Mutating a minibinder against a TIM-barrel domain protein

The starting design is a 67-residue minibinder with a short strand and two helices, and its target is a TIM-barrel domain-containing protein from Actinomycetes. Every structure and outcome here is computed, and none comes from an experiment.

Target: MPYLHQLGVDAARTGIPLLRPMALEFPDDPAVAYLDRQYMLGPSLLVAPVMSASGEVEFYLPDGEWTSLLSGEHVTGGRWRRENHGFETLPLYVRPGAVLAWGAREDRPDYDYLDGLELRVFPGGSGTREVVVTTPDGRSETFEVDLDTASD

Starting binder: SARVRVQRSISREPALEFLASVFRQEFYRQVAEYGLSPEQQAELRAEMDAEHRRIARVIENHFRRHQ

Folding the sequences together gives this model.
């Protein structure tokens, strides 16, 4: 697939992998080992480009409850999906238990800013997870989130 | 400390904020992991900004058609 090939070429040229092949984020799922028509943006967002003129796209969602970023629909993974998209959209799916850092747009340096930070968690994750939040000035803070009790 | 809240629905603004968070955190992760020079950081940011705009446009087009 030209996309994954170009990703590898860009990484060799710059040493900077922009996008992640599925196997990097799901190393224990053999169904994703050679998928080249979908990718991850960071650890949490699955993207499947539409490459057909008909708008039809087939893509694989790994196990767990995924959330469509566009519609908000909760979708059971562990299976292939087929969707039809117009010319200006494509599948975008949020990984189970992904985290949105609310209010992280503050430019002022202050640890009080981080003390009031709100984390929004997408459903489908479980257990306790360490979540790293990076501030605009490049500092990182680590939070422990219990996904089983994150219903408040 | 941080307060934790379950994301119960998706609208335009939370979707765009999640996307921005993904790109911001990935940028800083790569800078730290690869020890990027200022020139490499600028190239990475330019490439990430282009992809960020592309995906943000998909989100905007979707909500325009359904809002």

The binder's strand pairs with the target backbone along L117, L119 and V121. Its first helix lies across the target's L41, L69 and L100, and its second runs over L18, Y39, L70 and L92. I compare each mutant with the best design so far, which I call the reference.

If I introduce L19F/Y28F/Y34R, does predicted binding go down? Yes, sharply. Binder Y28 hydrogen bonds to the backbone of target P136, and phenylalanine lacks the hydroxyl for that. Binder Y34 rests on target P17, while binder L19 only grazes target L45. The mutant has no reliable placement, so I can't see new contacts or blame one mutation.

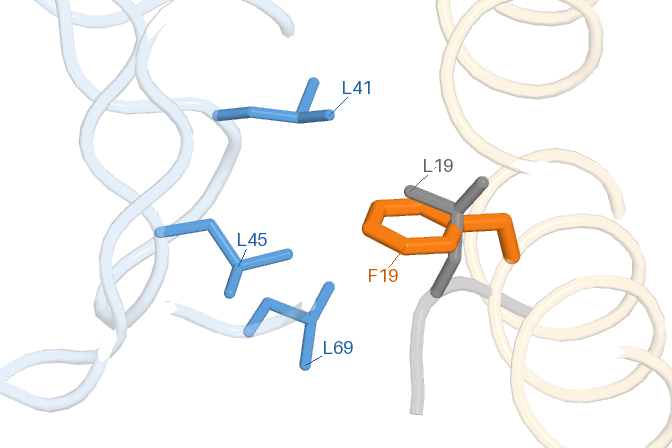
L19F near target L41, L45 and L69, with the old side chain gray, the new one orange and target residues blue. Dashes in these pictures mark polar contacts in a single prediction; the text goes by what most predictions agree on, which may be fewer bonds.

Does R29K undermine what the reference does well? Yes, predicted binding collapses. Binder R29 lies against target R20 despite their like charges. Arginines can stack their flat ends, which lysine cannot copy, but that explanation is a guess.

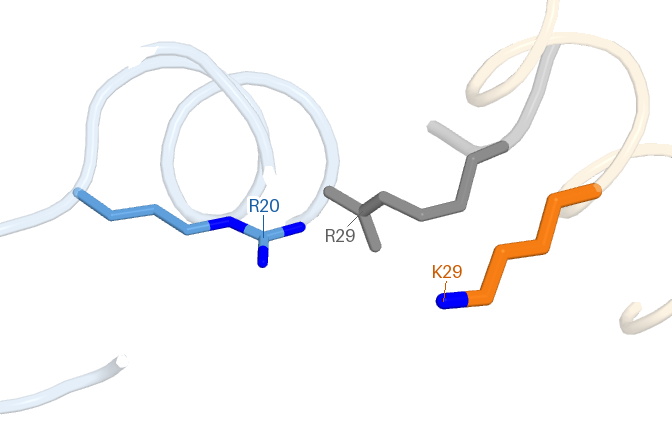
R29K beside target R20.

Take E51D: does modelled binding drop? Yes, steeply. Binder E51 leans on target L18 and hydrogen bonds to Y39. Aspartate keeps the charge but is one carbon shorter, so reach probably matters.

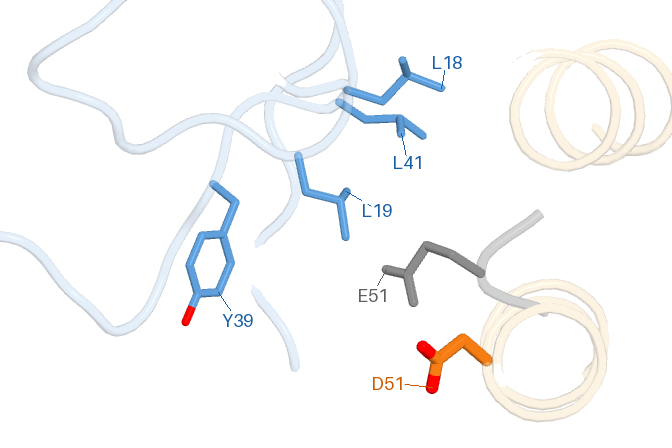
E51D with target L18, L19, Y39 and L41.

Is predicted binding lower or higher after R5T/E26K/V58L? Much lower. Binder R5 and E26 form salt bridges with target E118 and R20, respectively. Threonine cannot replace the first, and lysine turns the second into a likely repulsion. Binder V58 also grows where it meets target L70, so there are several suspects.

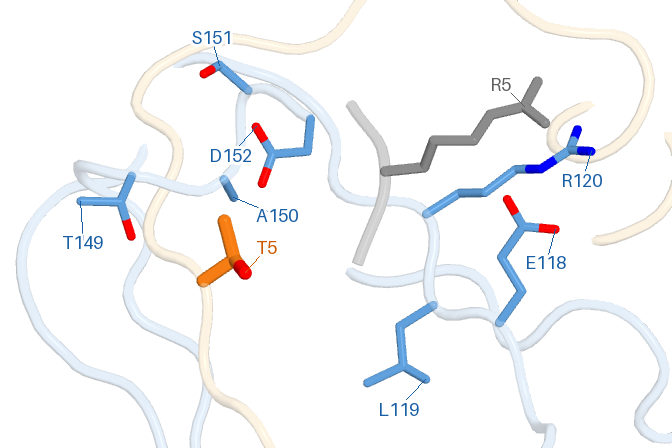
R5T overlaid on the reference pose, near target E118, L119 and R120.

What is the expected effect of V22G/R24K/F63A? Far weaker binding. Binder V22 covers target L41, and glycine both removes that cover and tends to loosen helices. Binder R24 and F63 hardly reach the target, making V22G a plausible but unproven cause.

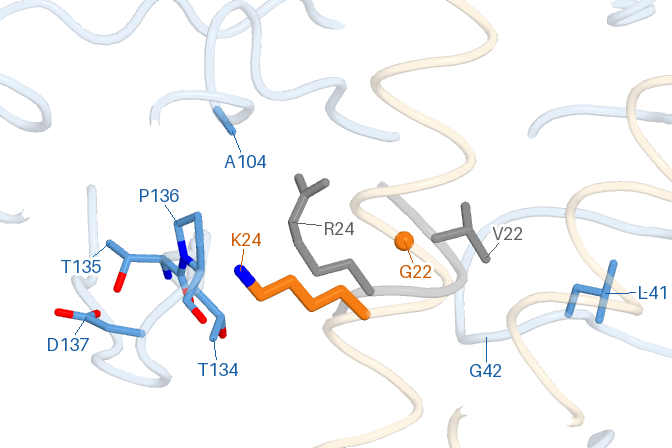
R24K and V22G overlaid on the reference pose, near target L41, A104 and T134.

If I make V58F alone, does predicted binding fall? Yes, a long way. Binder V58 nestles against target L70, T89 and L90. An aromatic ring is probably too bulky there, and the earlier mutant containing V58L is consistent with a tight space.

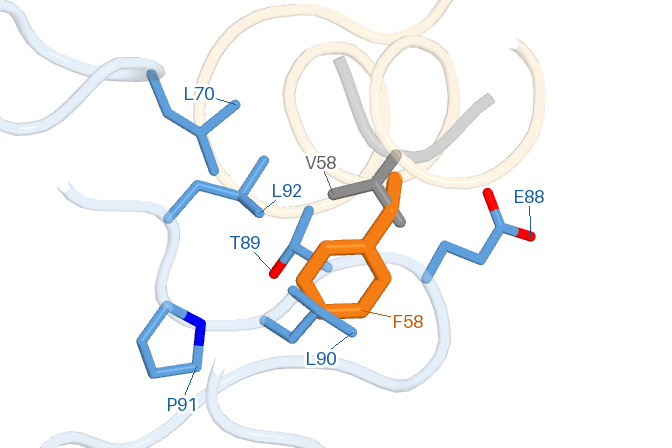
V58F overlaid on the reference pose, among target L70, T89 and L90.

Does Q7M/P14K/R29E undercut the reference? Yes, severely in the prediction. Binder Q7 touches target F122 and pairs with V121 through its backbone, which methionine could still do. Binder P14 only brushes target L100. R29E looks like a natural partner for target R20, yet any benefit is invisible in this combination.

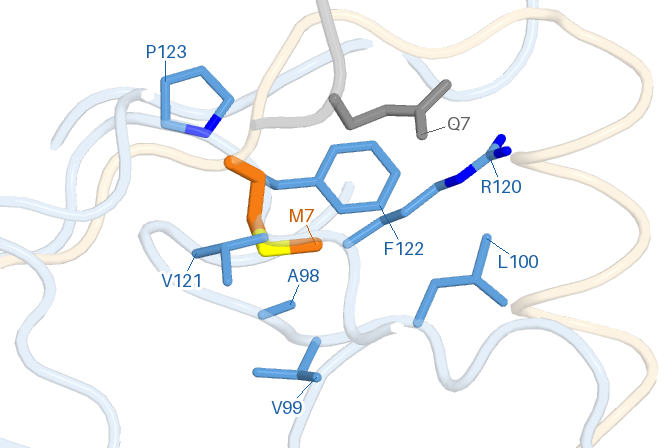
Q7M overlaid on the reference pose, near target R120, V121 and F122.

Consider E17L/R24M/Y34F: does computed binding drop? Yes, heavily. Binder E17 sits against target L100 and W102, where leucine seems reasonable, and phenylalanine keeps the ring that binder Y34 offers target P17. Binder R24 is peripheral. These contacts don't explain the loss.

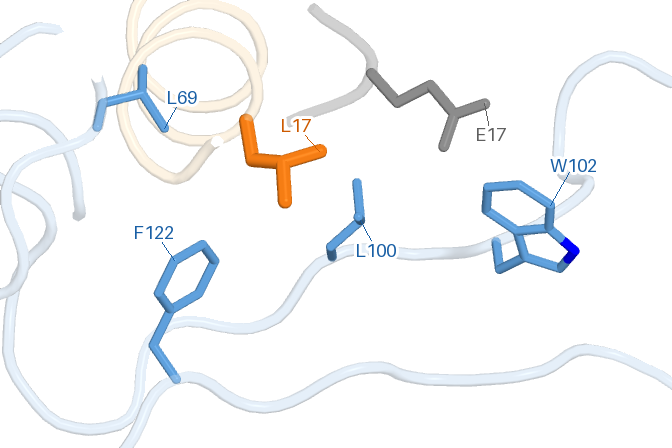
E17L overlaid on the reference pose, near target L100 and W102.

Is modelled binding lower or higher with F18D/I55L/N61H? Far lower. Binder F18 occupies a greasy patch including target L45, L69, V94, L100 and F122, where burying aspartate's charge would be costly. Binder I55 meets target L92 and binder N61 hydrogen bonds to target E88, so those mutations could contribute too.

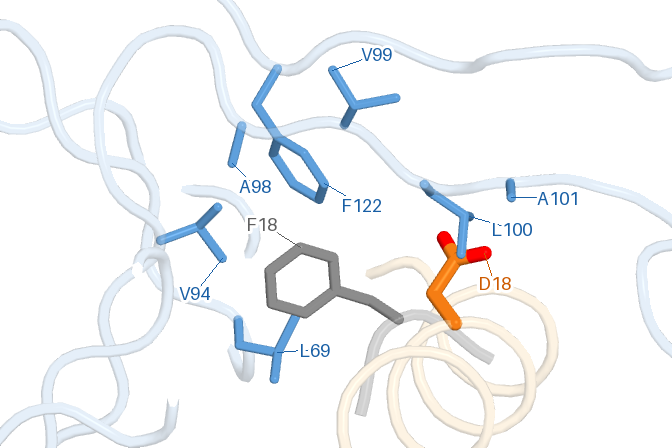
F18D overlaid on the reference pose, among target L69, V94, L100 and F122.

What should we expect from Q7T/E17Y/R29V? A large loss of predicted binding. Threonine shortens the side chain at target F122, tyrosine adds bulk by target W102, and valine gives up arginine's reach toward target R20. Their effects can't be separated.

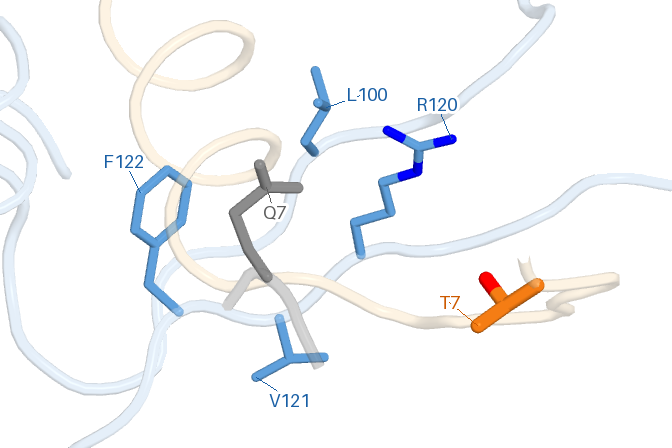
Q7T overlaid on the reference pose, near target R120, V121 and F122.

If I introduce S1A, does predicted binding go down? Yes, drastically. Binder S1 hydrogen bonds to target D115 through its backbone, which alanine retains. The contacts offer no explanation, and such sensitivity suggests the starting pose may be only marginally favored.

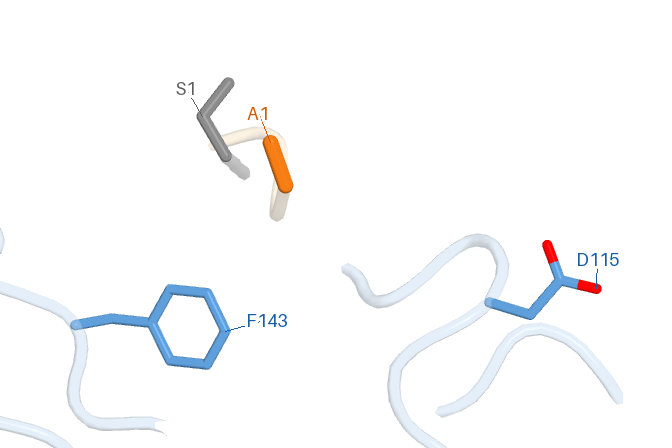
S1A with target D115 and F143.

Does E51L undermine the reference? Yes, its modelled binding is far worse. Leucine could still touch target L18 but cannot hydrogen bond to Y39. Together with E51D, this suggests the position needs both length and a polar tip.

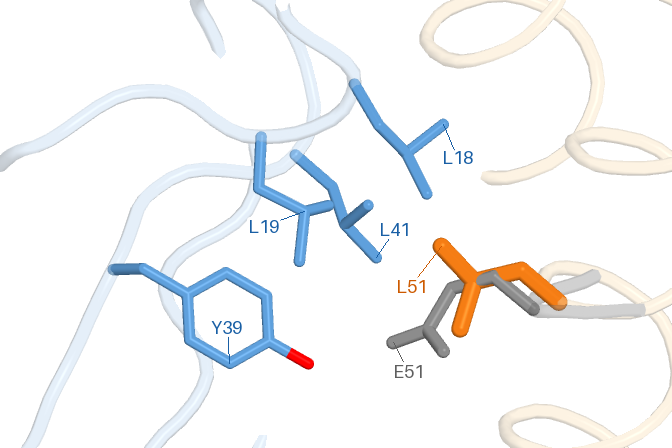
E51L overlaid on the reference pose, near target L18 and Y39.

Now A15V/F18Y/L19Q: does predicted binding drop? Yes, greatly. Valine enlarges binder A15 against target L69, tyrosine pushes a hydroxyl into the greasy patch around binder F18, and glutamine adds polarity near target L45. Crowding or buried polar groups could be responsible.

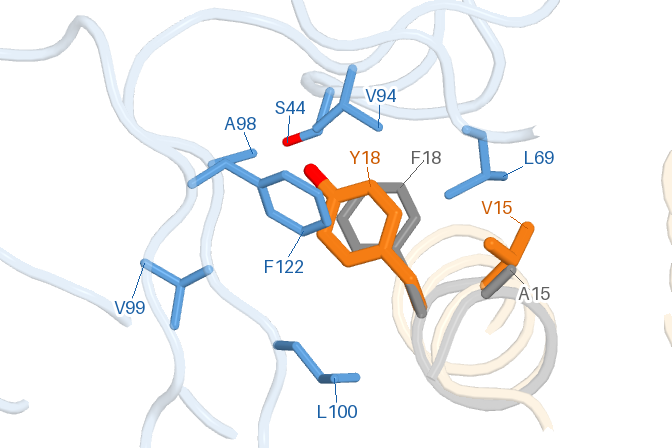
F18Y and A15V overlaid on the reference pose, near target L69, V94 and L100.

Is computed binding lower or higher after V6P/Q7M/E47M? Much lower. Binder V6 touches target A150 and S151, and proline, lacking a backbone NH, suits a paired strand poorly. E47M also removes a salt bridge to target R13, while Q7M again changes the residue at target F122. None is isolated.

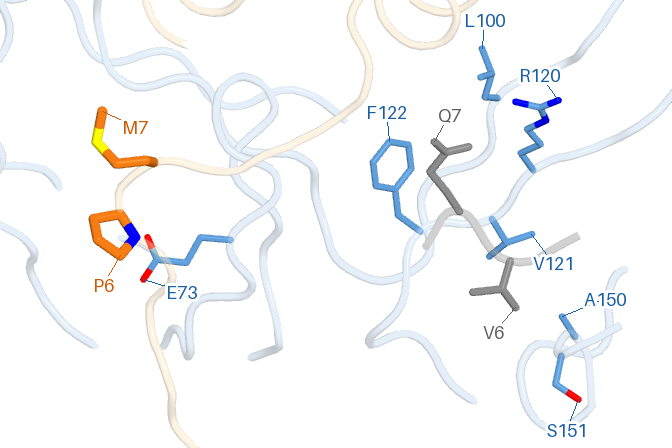
Q7M and V6P overlaid on the reference pose, near target F122, A150 and S151.

What is the expected effect of V6L? Much stronger binding, and this mutant becomes the reference. Where valine only rested on target A150 and S151, leucine forms a backbone hydrogen bond with S151 and lies against D152. Binder R8 gains a salt bridge to that same D152, so the strand region seems to secure the target's tail better. Binder P14 and E26 also pick up target W102 and G42, respectively, while binder Q30 loses its bond to target P17 and binder F18 its contact with target A98.

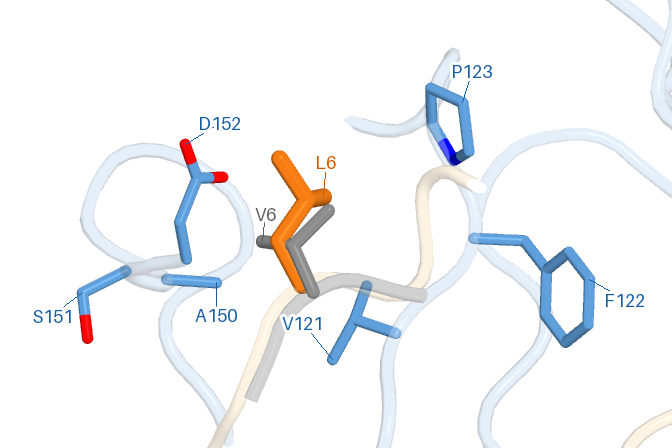
V6L with target V121, A150, S151 and D152.

If I add A2K/L6T/N61Q to this reference, does predicted binding go down? Yes, sharply. Threonine replaces the helpful leucine with a shorter, branched side chain shaped like the original valine. A2K also brings charge to target L119 and F143, and N61Q lengthens the side chain at target E88, so the blame may be shared.

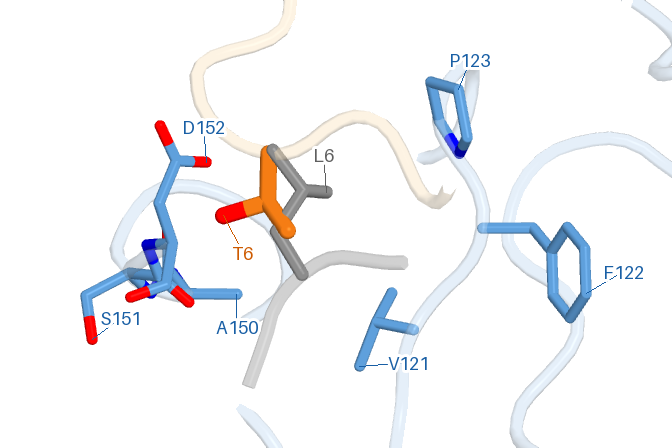
L6T overlaid on the reference pose, near target A150, S151 and D152.

Does F18A/Q30L/I55L undermine the reference? No, predicted binding improves, and all three mutations join V6L in the new reference. Binder A18 keeps target L69 and gains W102, giving up the ring's contacts with L45, V94, L100 and F122. Binder L30 finds a nonpolar partner in target I16, whereas glutamine only skimmed the surface. Binder L55 extends from target L92 to V47 and L90.

Binder Q7 also reaches target W102, and binder E17 bonds to the backbone of target G103, though a few other contacts slip away. Perhaps the smaller alanine lets the helix settle differently, but no mutation can take the credit alone. I55L also appeared in a losing mutant, so its companions matter.

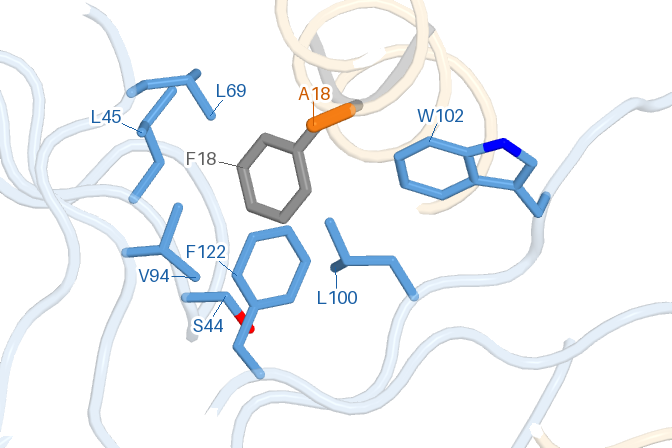
F18A with target L45, L69, L100, W102 and F122.

Take L36E: does modelled binding drop? Yes, steeply. Binder L36 lies on target I16, as binder L30 now does. Glutamate probably spoils this small hydrophobic cluster.

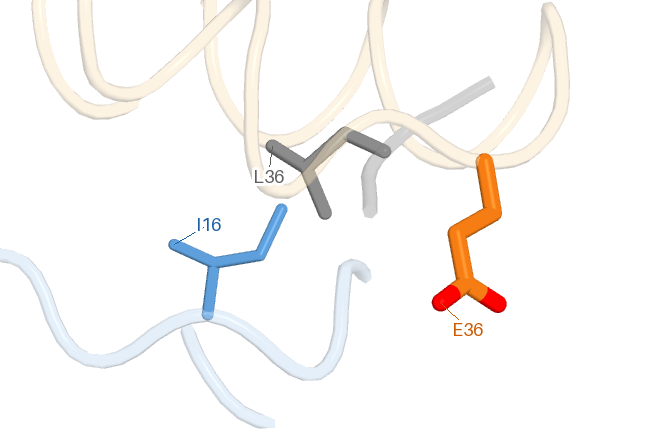
L36E overlaid on the reference pose, beside target I16.

Is predicted binding lower or higher after L6R/E47R/H62I? Far lower. Arginine might seem to suit target D152, but it replaces the leucine lying along the target's tail. Isoleucine cannot keep binder H62's hydrogen bond to the backbone of target L70. Binder E47 makes only glancing contact by now, so the other two are likelier causes.

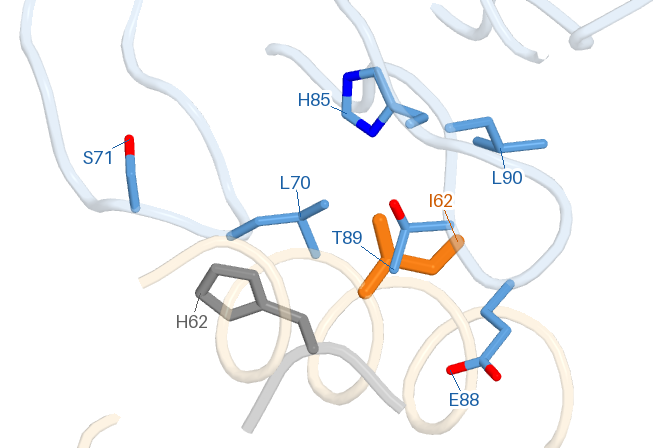
H62I overlaid on the reference pose, near target L70, S71 and E88.

The best design overall is V6L/F18A/Q30L/I55L, with a confidently modelled interface and far better predicted binding than the start.

Final binder: SARVRLQRSISREPALEALASVFRQEFYRLVAEYGLSPEQQAELRAEMDAEHRRLARVIENHFRRHQ

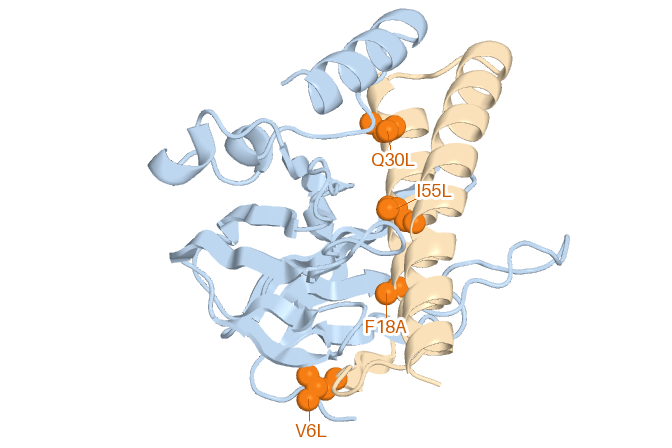
The final complex, with the target pale blue, the binder pale orange and the mutated side chains as orange spheres.

The predictions favor a binder that pairs its strand with target L117, L119, V121 and S151. Leucine at binder position 6 is the one gain shown in isolation, with binder R5 and R8 forming salt bridges to target E118 and D152. On the helices, they favor fitted nonpolar side chains: V22 at target L41, L30 and L36 at target I16, L55 at target V47, L90 and L92, and a compact V58 by target L70. Alanine suffices at position 18, at least alongside L30 and L55.

The favored polar contacts are binder E51 to target Y39, binder E26 to target R20 and binder H62 to the backbone of target L70. The predictions argue against shortening E51 or making it nonpolar, putting a ring at 58, or placing an acid at 36. They also favor leaving S1 and R29 alone, although the contacts don't clearly show why.